The target is a Brix domain-containing protein from Candidatus Methanosuratincola.

Target sequence: MTILLTTSLRPSQRTRTLCNDLAACCAAFSTFTRGKTSLPYLFEYARSKNSSKLWLVHSRFGGPSLIECYKTGDPRPVASLLIKRVQLIRELAVRSPTSTRHRPLVLPAPEREDLIPLYECLKQMLGEHASPNSGAKATELRLEFSHGAPEIFFIDSVSKLPCGPSIYLRSFRCGL

Starting nanobody, numbered sequentially along the chain: EVQLVESGGGLVQAGGSLRLSCVASGITDPSSLRAWYRQPPGNERDWVATIFGRSLNYADSVKGRFTVSRDNAKNTLYLQMNSLEPEDTATYYCWDRRNNIWGQGTLVTVSS

Folding the sequences together gives this model.
Amino acid sequence: MTILLTTSLRPSQRTRTLCNDLAACCAAFSTFTRGKTSLPYLFEYARSKNSSKLWLVHSRFGGPSLIECYKTGDPRPVASLLIKRVQLIRELAVRSPTSTRHRPLVLPAPEREDLIPLYECLKQMLGEHASPNSGAKATELRLEFSHGAPEIFFIDSVSKLPCGPSIYLRSFRCGL
Amino acid sequence: EVQLVESGGGLVQAGGSLRLSCVASGITDPSSLRAWYRQPPGNERDWVATIFGRSLNYADSVKGRFTVSRDNAKNTLYLQMNSLEPEDTATYYCWDRRNNIWGQGTLVTVSS
Repeated sequence: MTILLTTSLRPSQRTRTLCNDLAACCAAFSTFTRGKTSLPYLFEYARSKNSSKLWLVHSRFGGPSLIECYKTGDPRPVASLLIKRVQLIRELAVRSPTSTRHRPLVLPAPEREDLIPLYECLKQMLGEHASPNSGAKATELRLEFSHGAPEIFFIDSVSKLPCGPSIYLRSFRCGL
Repeated sequence: EVQLVESGGGLVQAGGSLRLSCVASGITDPSSLRAWYRQPPGNERDWVATIFGRSLNYADSVKGRFTVSRDNAKNTLYLQMNSLEPEDTATYYCWDRRNNIWGQGTLVTVSS
């Protein structure tokens, strides 16, 4: 089943594009246009789609600023990613030559120990989509630590080239 | 500021070997994803090989003939090209994902 992906109310265009980019690079996400719907309605909709997770992307100052992850039905976020900036698919200089939209998402374990806390956070946020490999062609969610800040990005498992957005983080929290 | 400079291109006969270098200047992370691409004359830039951490990946057309490696002490990425064919004629570029930069390229010409 997919993770339901939507925005806060009145999202910026860059926030909408980030959601579309996430859904375009792997099969793990399904987008929902927020409109004026409430959080309880989002949970009812997520239930109707058998989605156990909901990601809510907030906007600030014209761009995506925060991703909150909810377990469907629980109004307390289980994780949050505070966004420093994003690099959208259209802004990539290099990208995989093949579409990855229908591929499963995998979350390979990072080699660096200082990325383990973020890795554990993403395992909670992704649920069933946090498998370390698929045995098939996949979209890999990879982690890097750049200039004192963590980054998540998406690569094609075959070419190892970018196939989705990059998200640079200010901070993250899990297990609330 | 990070810059990439490719070198080692030249004219070589079919069946020959050539080693390309990509020297990074500035502060780089040796675990960063880097790739080799090539652009044949009159064609689009094609992926050749990727190194990311300990993971090495190759396009089918070069698998078994080309080897990518890294010397972290010299901030240098290498592409060892063996059993060269005329179809390998191209300008070869290295790319660094973290800084989203290319080098200027180095021309490889393989004659029959």

All structures and binding effects described here are predicted by computation, not measured.

## Round 1

Q: What does Arg98Ser do in the binder's CDR3?

A: Computed binding is about unchanged, and the starting design remains the parent sequence. Arginine forms a salt bridge with target Glu144 and lies against Ser146, whereas serine only grazes target Glu144 and His147. The bridge apparently brings little net benefit.

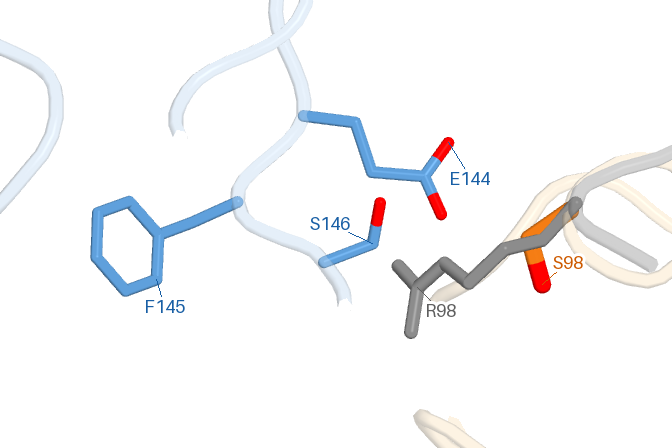
Arg98Ser near target Glu144 and Ser146, with the old side chain gray, the new one orange and target residues blue. Dashes in these pictures mark polar contacts in a single prediction; the text goes by what most predictions agree on, which may be fewer bonds.

## Round 2

Q: How do Gly53Pro and Ser55Asn fare in CDR2?

A: The predicted effect is negative, so neither is kept. The original residues lightly touch target Glu111 and Lys160, respectively, and the variant cannot be placed reliably. Proline may restrict a loop that needs glycine's flexibility, but the two effects are not separated.

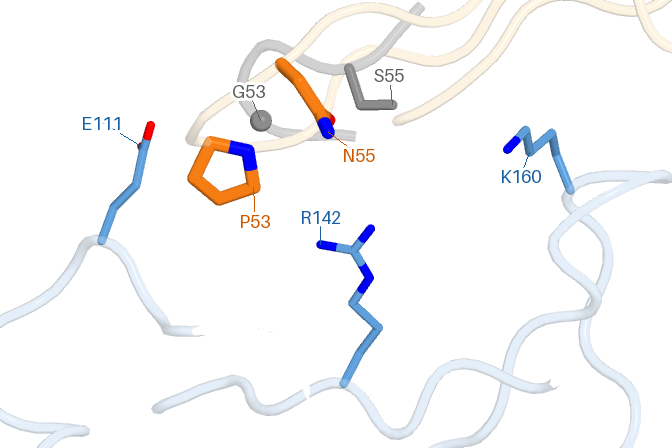
Gly53Pro and Ser55Asn with target Glu111, Arg142 and Lys160.

## Round 3

Q: What follows from Trp95Tyr with Arg98Tyr in CDR3?

A: Computed binding goes down sharply, and the parent sequence stands. Binder Trp95 rests on target Val94 and Pro162, while binder Arg98 pairs with target Glu144. The variant has no dependable pose. A smaller ring at 95 might cover the nonpolar patch poorly, though either tyrosine could be responsible.

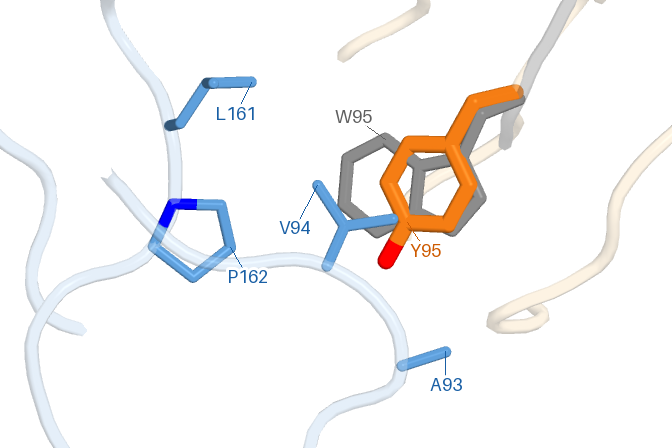
Trp95Tyr laid onto the earlier design's pose, beside target Val94 and Pro162.

## Round 4

Q: What if Leu56Ala in CDR2 accompanies Arg98Ser?

A: This variant is predicted to bind far more tightly and becomes the parent sequence. Ser98 again trades the salt bridge for faint contacts, here with target Glu144, Ser146 and His147. Since Arg98Ser alone is neutral, the gain points to Leu56Ala, at least alongside Ser98. Neither leucine nor alanine at 56 touches the target consistently, so the contacts do not explain it.

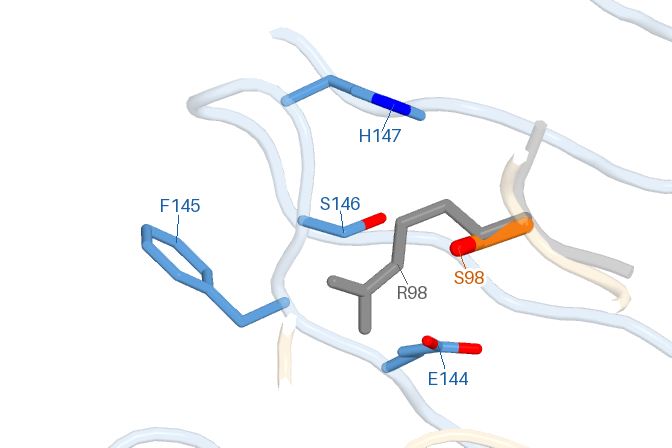
Arg98Ser beside target Glu144, Ser146 and His147.

## Round 5

Q: How does Ser55Gln in CDR2 affect the design?

A: It is about level by the score and is not adopted. Serine only brushes target Arg142 and Lys160, while the longer glutamine hydrogen-bonds to the first and leans on the second. The cost of ordering and desolvating a flexible polar side chain may cancel these gains.

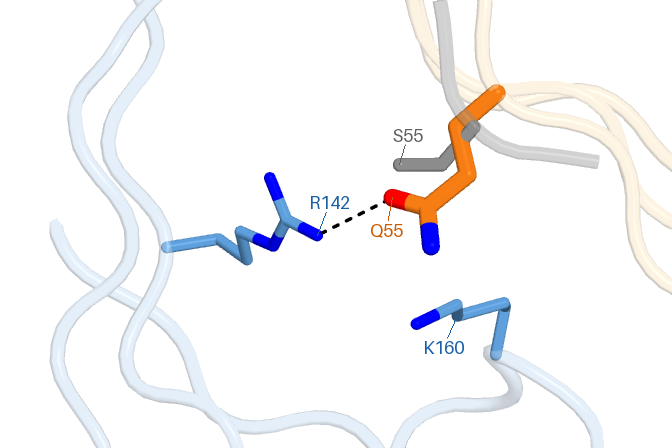
Ser55Gln with target Arg142 and Lys160.

## Round 6

Q: What comes of Ser32Tyr in CDR1 with Phe52Tyr in CDR2?

A: The predicted effect is strongly negative, and both are dropped. Binder Phe52 sits against target Arg142 and Phe153, and binder Ser32 just reaches target Glu144. No convincing complex emerges for the variant. Added bulk at 32 or a buried hydroxyl at 52 could be the cause.

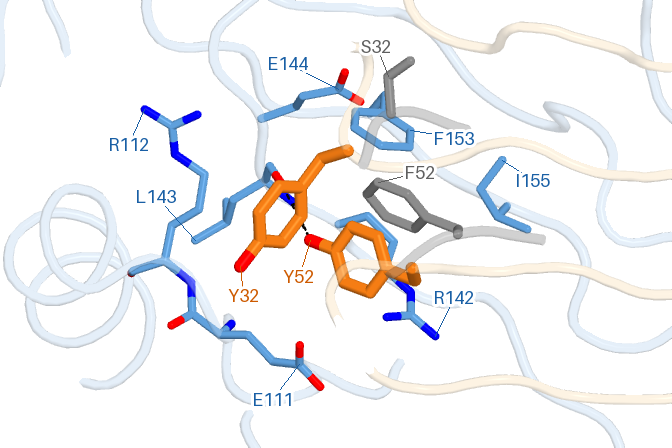
Ser32Tyr and Phe52Tyr near target Arg142, Glu144 and Phe153.

## Round 7

Q: What is the effect of Leu33Ile in CDR1?

A: The variant is far inferior by the score and is set aside. Both isomers contact target Ile155, but CDR2 rearranges its contacts. Binder Phe52 loses target Phe153, and binder Arg54 loses its backbone hydrogen bond and packing with target Glu111. New contacts from binder Phe52 and Asn57 to target Lys160 and Ser159 evidently do not compensate. Side-chain shape at 33 may help position the neighboring loop.

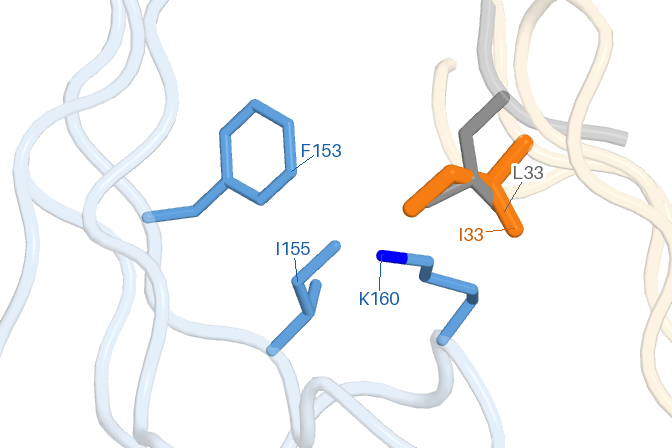
Leu33Ile beside target Phe153, Ile155 and Lys160.

## Round 8

Q: What happens when Phe52Trp and Trp95Phe exchange two aromatic rings?

A: Computed binding goes down steeply, leaving the parent sequence in place. There, Phe52 meets target Arg142 and Phe153, and Trp95 covers target Val94 and Pro162. The variant's placement is uncertain. Aromatic character alone seems insufficient at one or both sites.

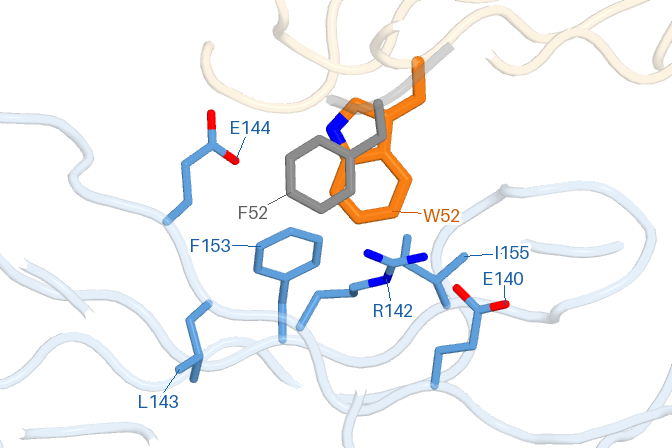
Phe52Trp among target Arg142, Phe153 and Ile155.

## Round 9

Q: How does Phe52Leu fare with Ala56Leu?

A: The design is predicted to bind much more weakly and is discarded. It has no reliable pose. Leucine at 52 removes the flat ring facing target Arg142 and Phe153, but Ala56Leu also reverses a favorable substitution at a position without stable contact, so either may contribute.

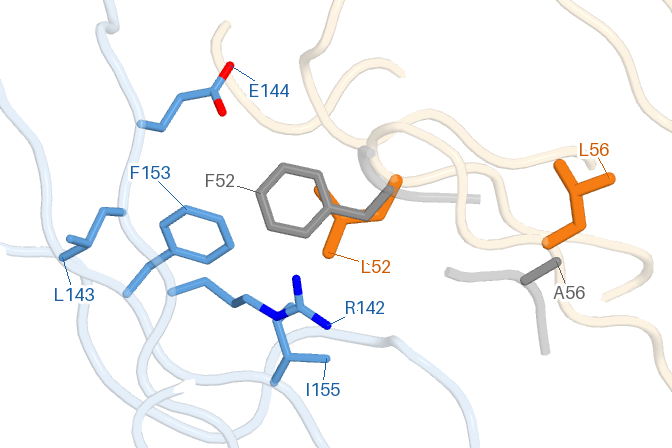
Phe52Leu and Ala56Leu with target Arg142, Phe153 and Ile155.

## Round 10

Q: And Phe52Leu with Ser98Arg?

A: The predicted effect is strongly negative, and neither is retained. Ser98 only skims target Glu144, Ser146 and His147, and the variant's contacts cannot be trusted. Because arginine and serine at 98 are comparable in round 1, the likelier cause is losing the ring against target Arg142 and Phe153.

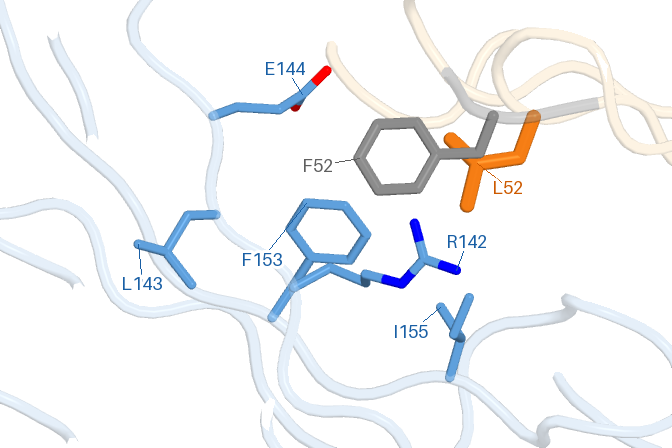
Phe52Leu near target Arg142, Glu144 and Phe153.

## Round 11

Q: What does Gly53Lys do on its own?

A: Computed binding goes down greatly, so glycine stays. It makes marginal contact with target Glu111, and although lysine would complement that charge, the variant finds no well-defined position. Together with round 2, this suggests that the loop needs glycine's small size or backbone freedom.

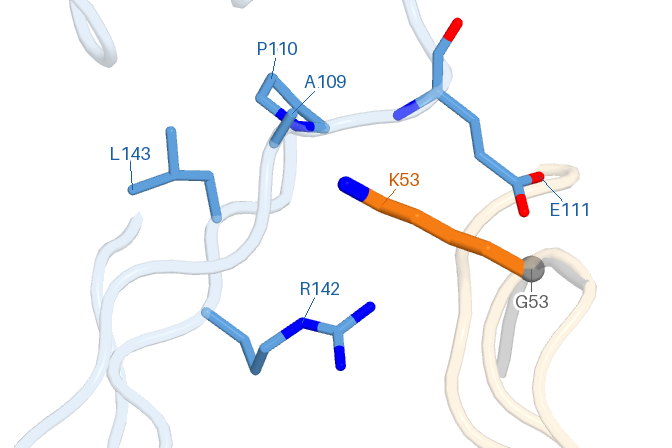
Gly53Lys laid onto the earlier design's pose, near target Glu111 and Arg142.

## Round 12

Q: What results from Arg54Lys with Asn57Ser in CDR2?

A: The variant is superior by the score and becomes the parent sequence. Arg54's salt bridge, backbone hydrogen bond and packing with target Glu111 dwindle to a light touch by lysine. Ser57 keeps asparagine's hydrogen bond to the target backbone at Val158, drops the one at Ser157, and lies against target Ser159 instead of Lys160. Binder Tyr37 also loses target Leu161. These changes do not readily explain the gain, and neither substitution can be credited alone.

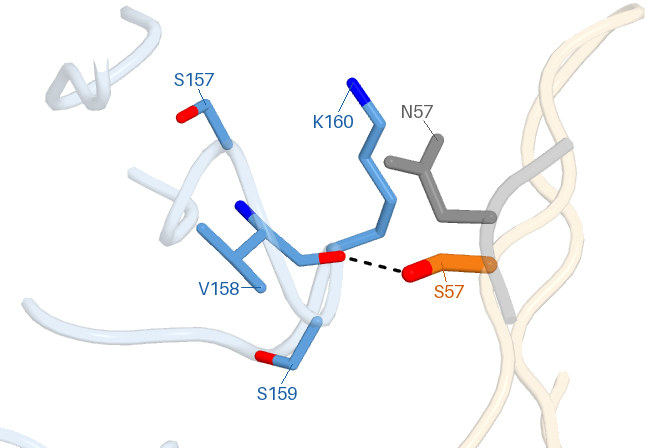
Asn57Ser alongside target Ser157, Val158, Ser159 and Lys160.

## Round 13

Q: How do Asp29Arg and Leu33Met fare in CDR1?

A: They are far inferior by the score and are not carried forward. Binder Asp29 lies near the like-charged target Glu144, and binder Leu33 now grazes target Glu144, Phe153, Ile155 and Lys160. Arginine should relieve the repulsion, yet no credible pose results. Round 7 makes position 33 a suspect without clearing arginine.

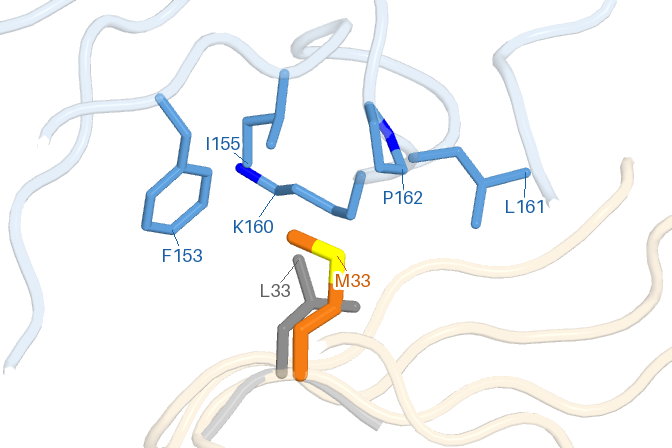
Leu33Met with target Phe153, Ile155 and Lys160.

## Round 14

Q: What does Asp29Phe do on its own?

A: Computed binding goes up, and this becomes the parent sequence. The negative charge near target Glu144 is gone, and the new ring lies along the target's Ser146, His147 and Gly148. Binder Ser32 also gains a hydrogen bond to target Glu144. Reduced repulsion and added packing plausibly both help.

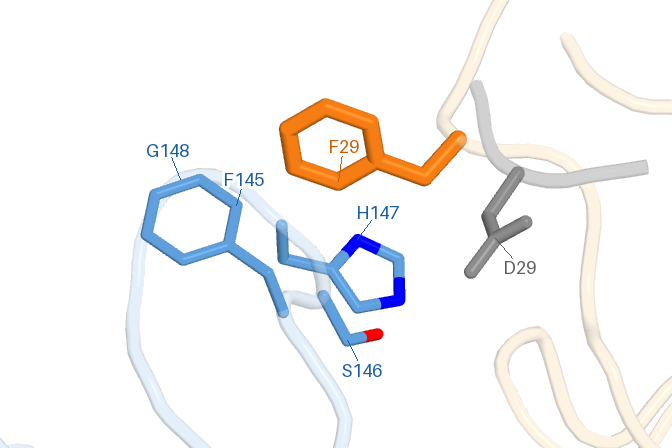
Asp29Phe near target Ser146, His147 and Gly148, with the old binder laid onto the new pose.

## Round 15

Q: What follows from Phe29Ser with Ser98Pro?

A: The variant is predicted to bind more weakly, so the parent sequence holds. Ser29 replaces the ring's packing with slight contact at target Glu144 and Phe145. Proline, which has no amide hydrogen, loses Ser98's backbone hydrogen bond to target His147. Binder Ser32 also loses its bond to target Glu144, and binder Asn100 its contacts with target Glu91 and Leu92. Either substitution could loosen this region.

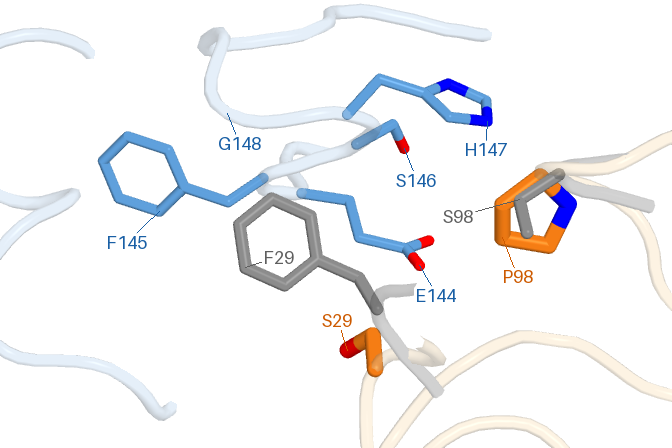
Phe29Ser and Ser98Pro along target residues Glu144 to Gly148.

## Round 16

Q: How does Leu33Trp change things?

A: The predicted effect is large and negative, and leucine is kept. Where leucine lightly touches target Phe153, Ile155 and Lys160, tryptophan presses against Arg142, Phe153 and Ile155. Binder Ser32 and Lys54 gain backbone hydrogen bonds to target Glu144 and Glu111. However, binder Thr50 and Ser57 lose their bonds to the target backbone at Ser159 and Val158, and binder Phe52 loses target Ile155. The large ring seems to make its contacts at CDR2's expense.

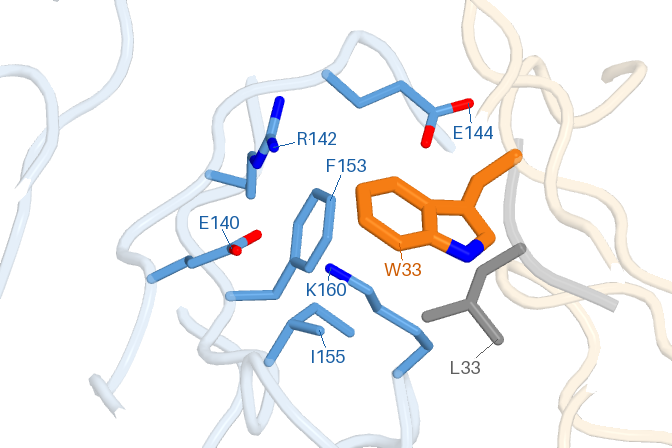
Leu33Trp among target Arg142, Phe153 and Ile155.

## Round 17

Q: What do Arg97Ile and Asn100Gly do in CDR3?

A: Computed binding goes down markedly, and both are rejected. Arg97 forms salt bridges with target Glu144 and Glu151, lies against Phe153 and Pro162, and hydrogen-bonds to Ser166. Binder Asn100 bonds to the target backbone at Glu91 and Ala93 and contacts Leu92. The variant has no trustworthy pose, perhaps because neither replacement offers these polar side-chain interactions.

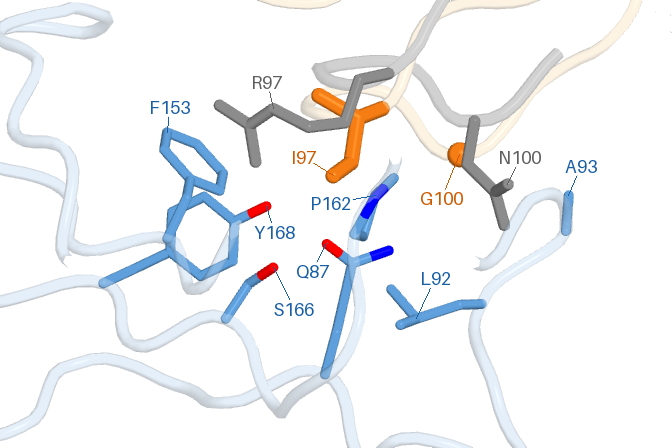
Arg97Ile and Asn100Gly with target Leu92, Ala93, Phe153 and Ser166.

## Round 18

Q: What is the result of Phe52Ser with Asn100Tyr?

A: The design is predicted to bind far more weakly and is not kept. Its bound arrangement is unresolved. Serine probably cannot fill Phe52's place against target Arg142, Phe153 and Ile155, and tyrosine may be too large to reproduce Asn100's bonds to the target backbone. Their separate shares are unknown.

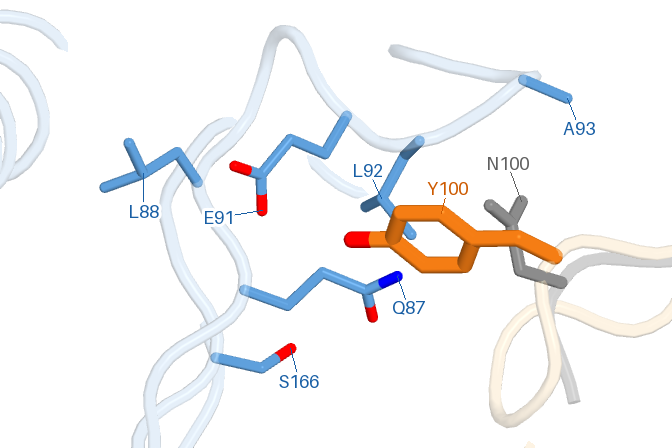
Asn100Tyr laid onto the earlier design's pose, near target Glu91, Leu92 and Ala93.

## What the target wants

The best design comes from round 14 and is predicted to bind far more tightly than the start, with a confidently modelled interface. It carries Asp29Phe, Arg54Lys, Leu56Ala, Asn57Ser and Arg98Ser.

Final sequence: EVQLVESGGGLVQAGGSLRLSCVASGITFPSSLRAWYRQPPGNERDWVATIFGKSASYADSVKGRFTVSRDNAKNTLYLQMNSLEPEDTATYYCWDRSNNIWGQGTLVTVSS

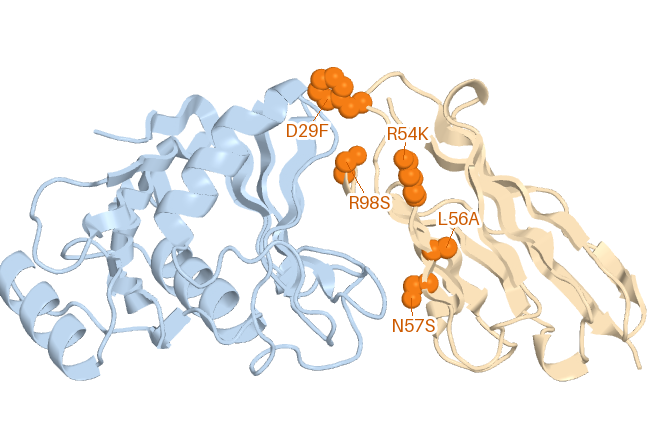
The final complex, with the target pale blue, the binder pale orange and side chains that differ from the start as orange spheres.

The predictions favor three aromatic contacts: binder Phe52 on target Arg142, Phe153 and Ile155; binder Trp95 on target Val94 and Pro162; and binder Phe29 on target Ser146 to Gly148. The framework's Tyr37, Trp47 and Trp102, never varied, add packing around target Val94 and Leu161.

The favored polar contacts come from a positive Arg97 pairing with target Glu144 and Glu151, and from compact hydrogen-bonding residues. Binder Thr50, Ser57 and Asn100 engage the target backbone, while binder Ser32 and Ser98 reach target Glu144 and His147. The predictions also prefer the binder's Leu33, Gly53 and Ala56 despite little or no direct contact, and Lys54 together with Ser57.

They argue against an acidic residue at 29, reshaping 33, enlarging 53 or 56, and replacing 52, 95 or 97, although those last three are changed only in paired substitutions. Added contacts alone do not ensure better computed binding, especially when they displace those of CDR2.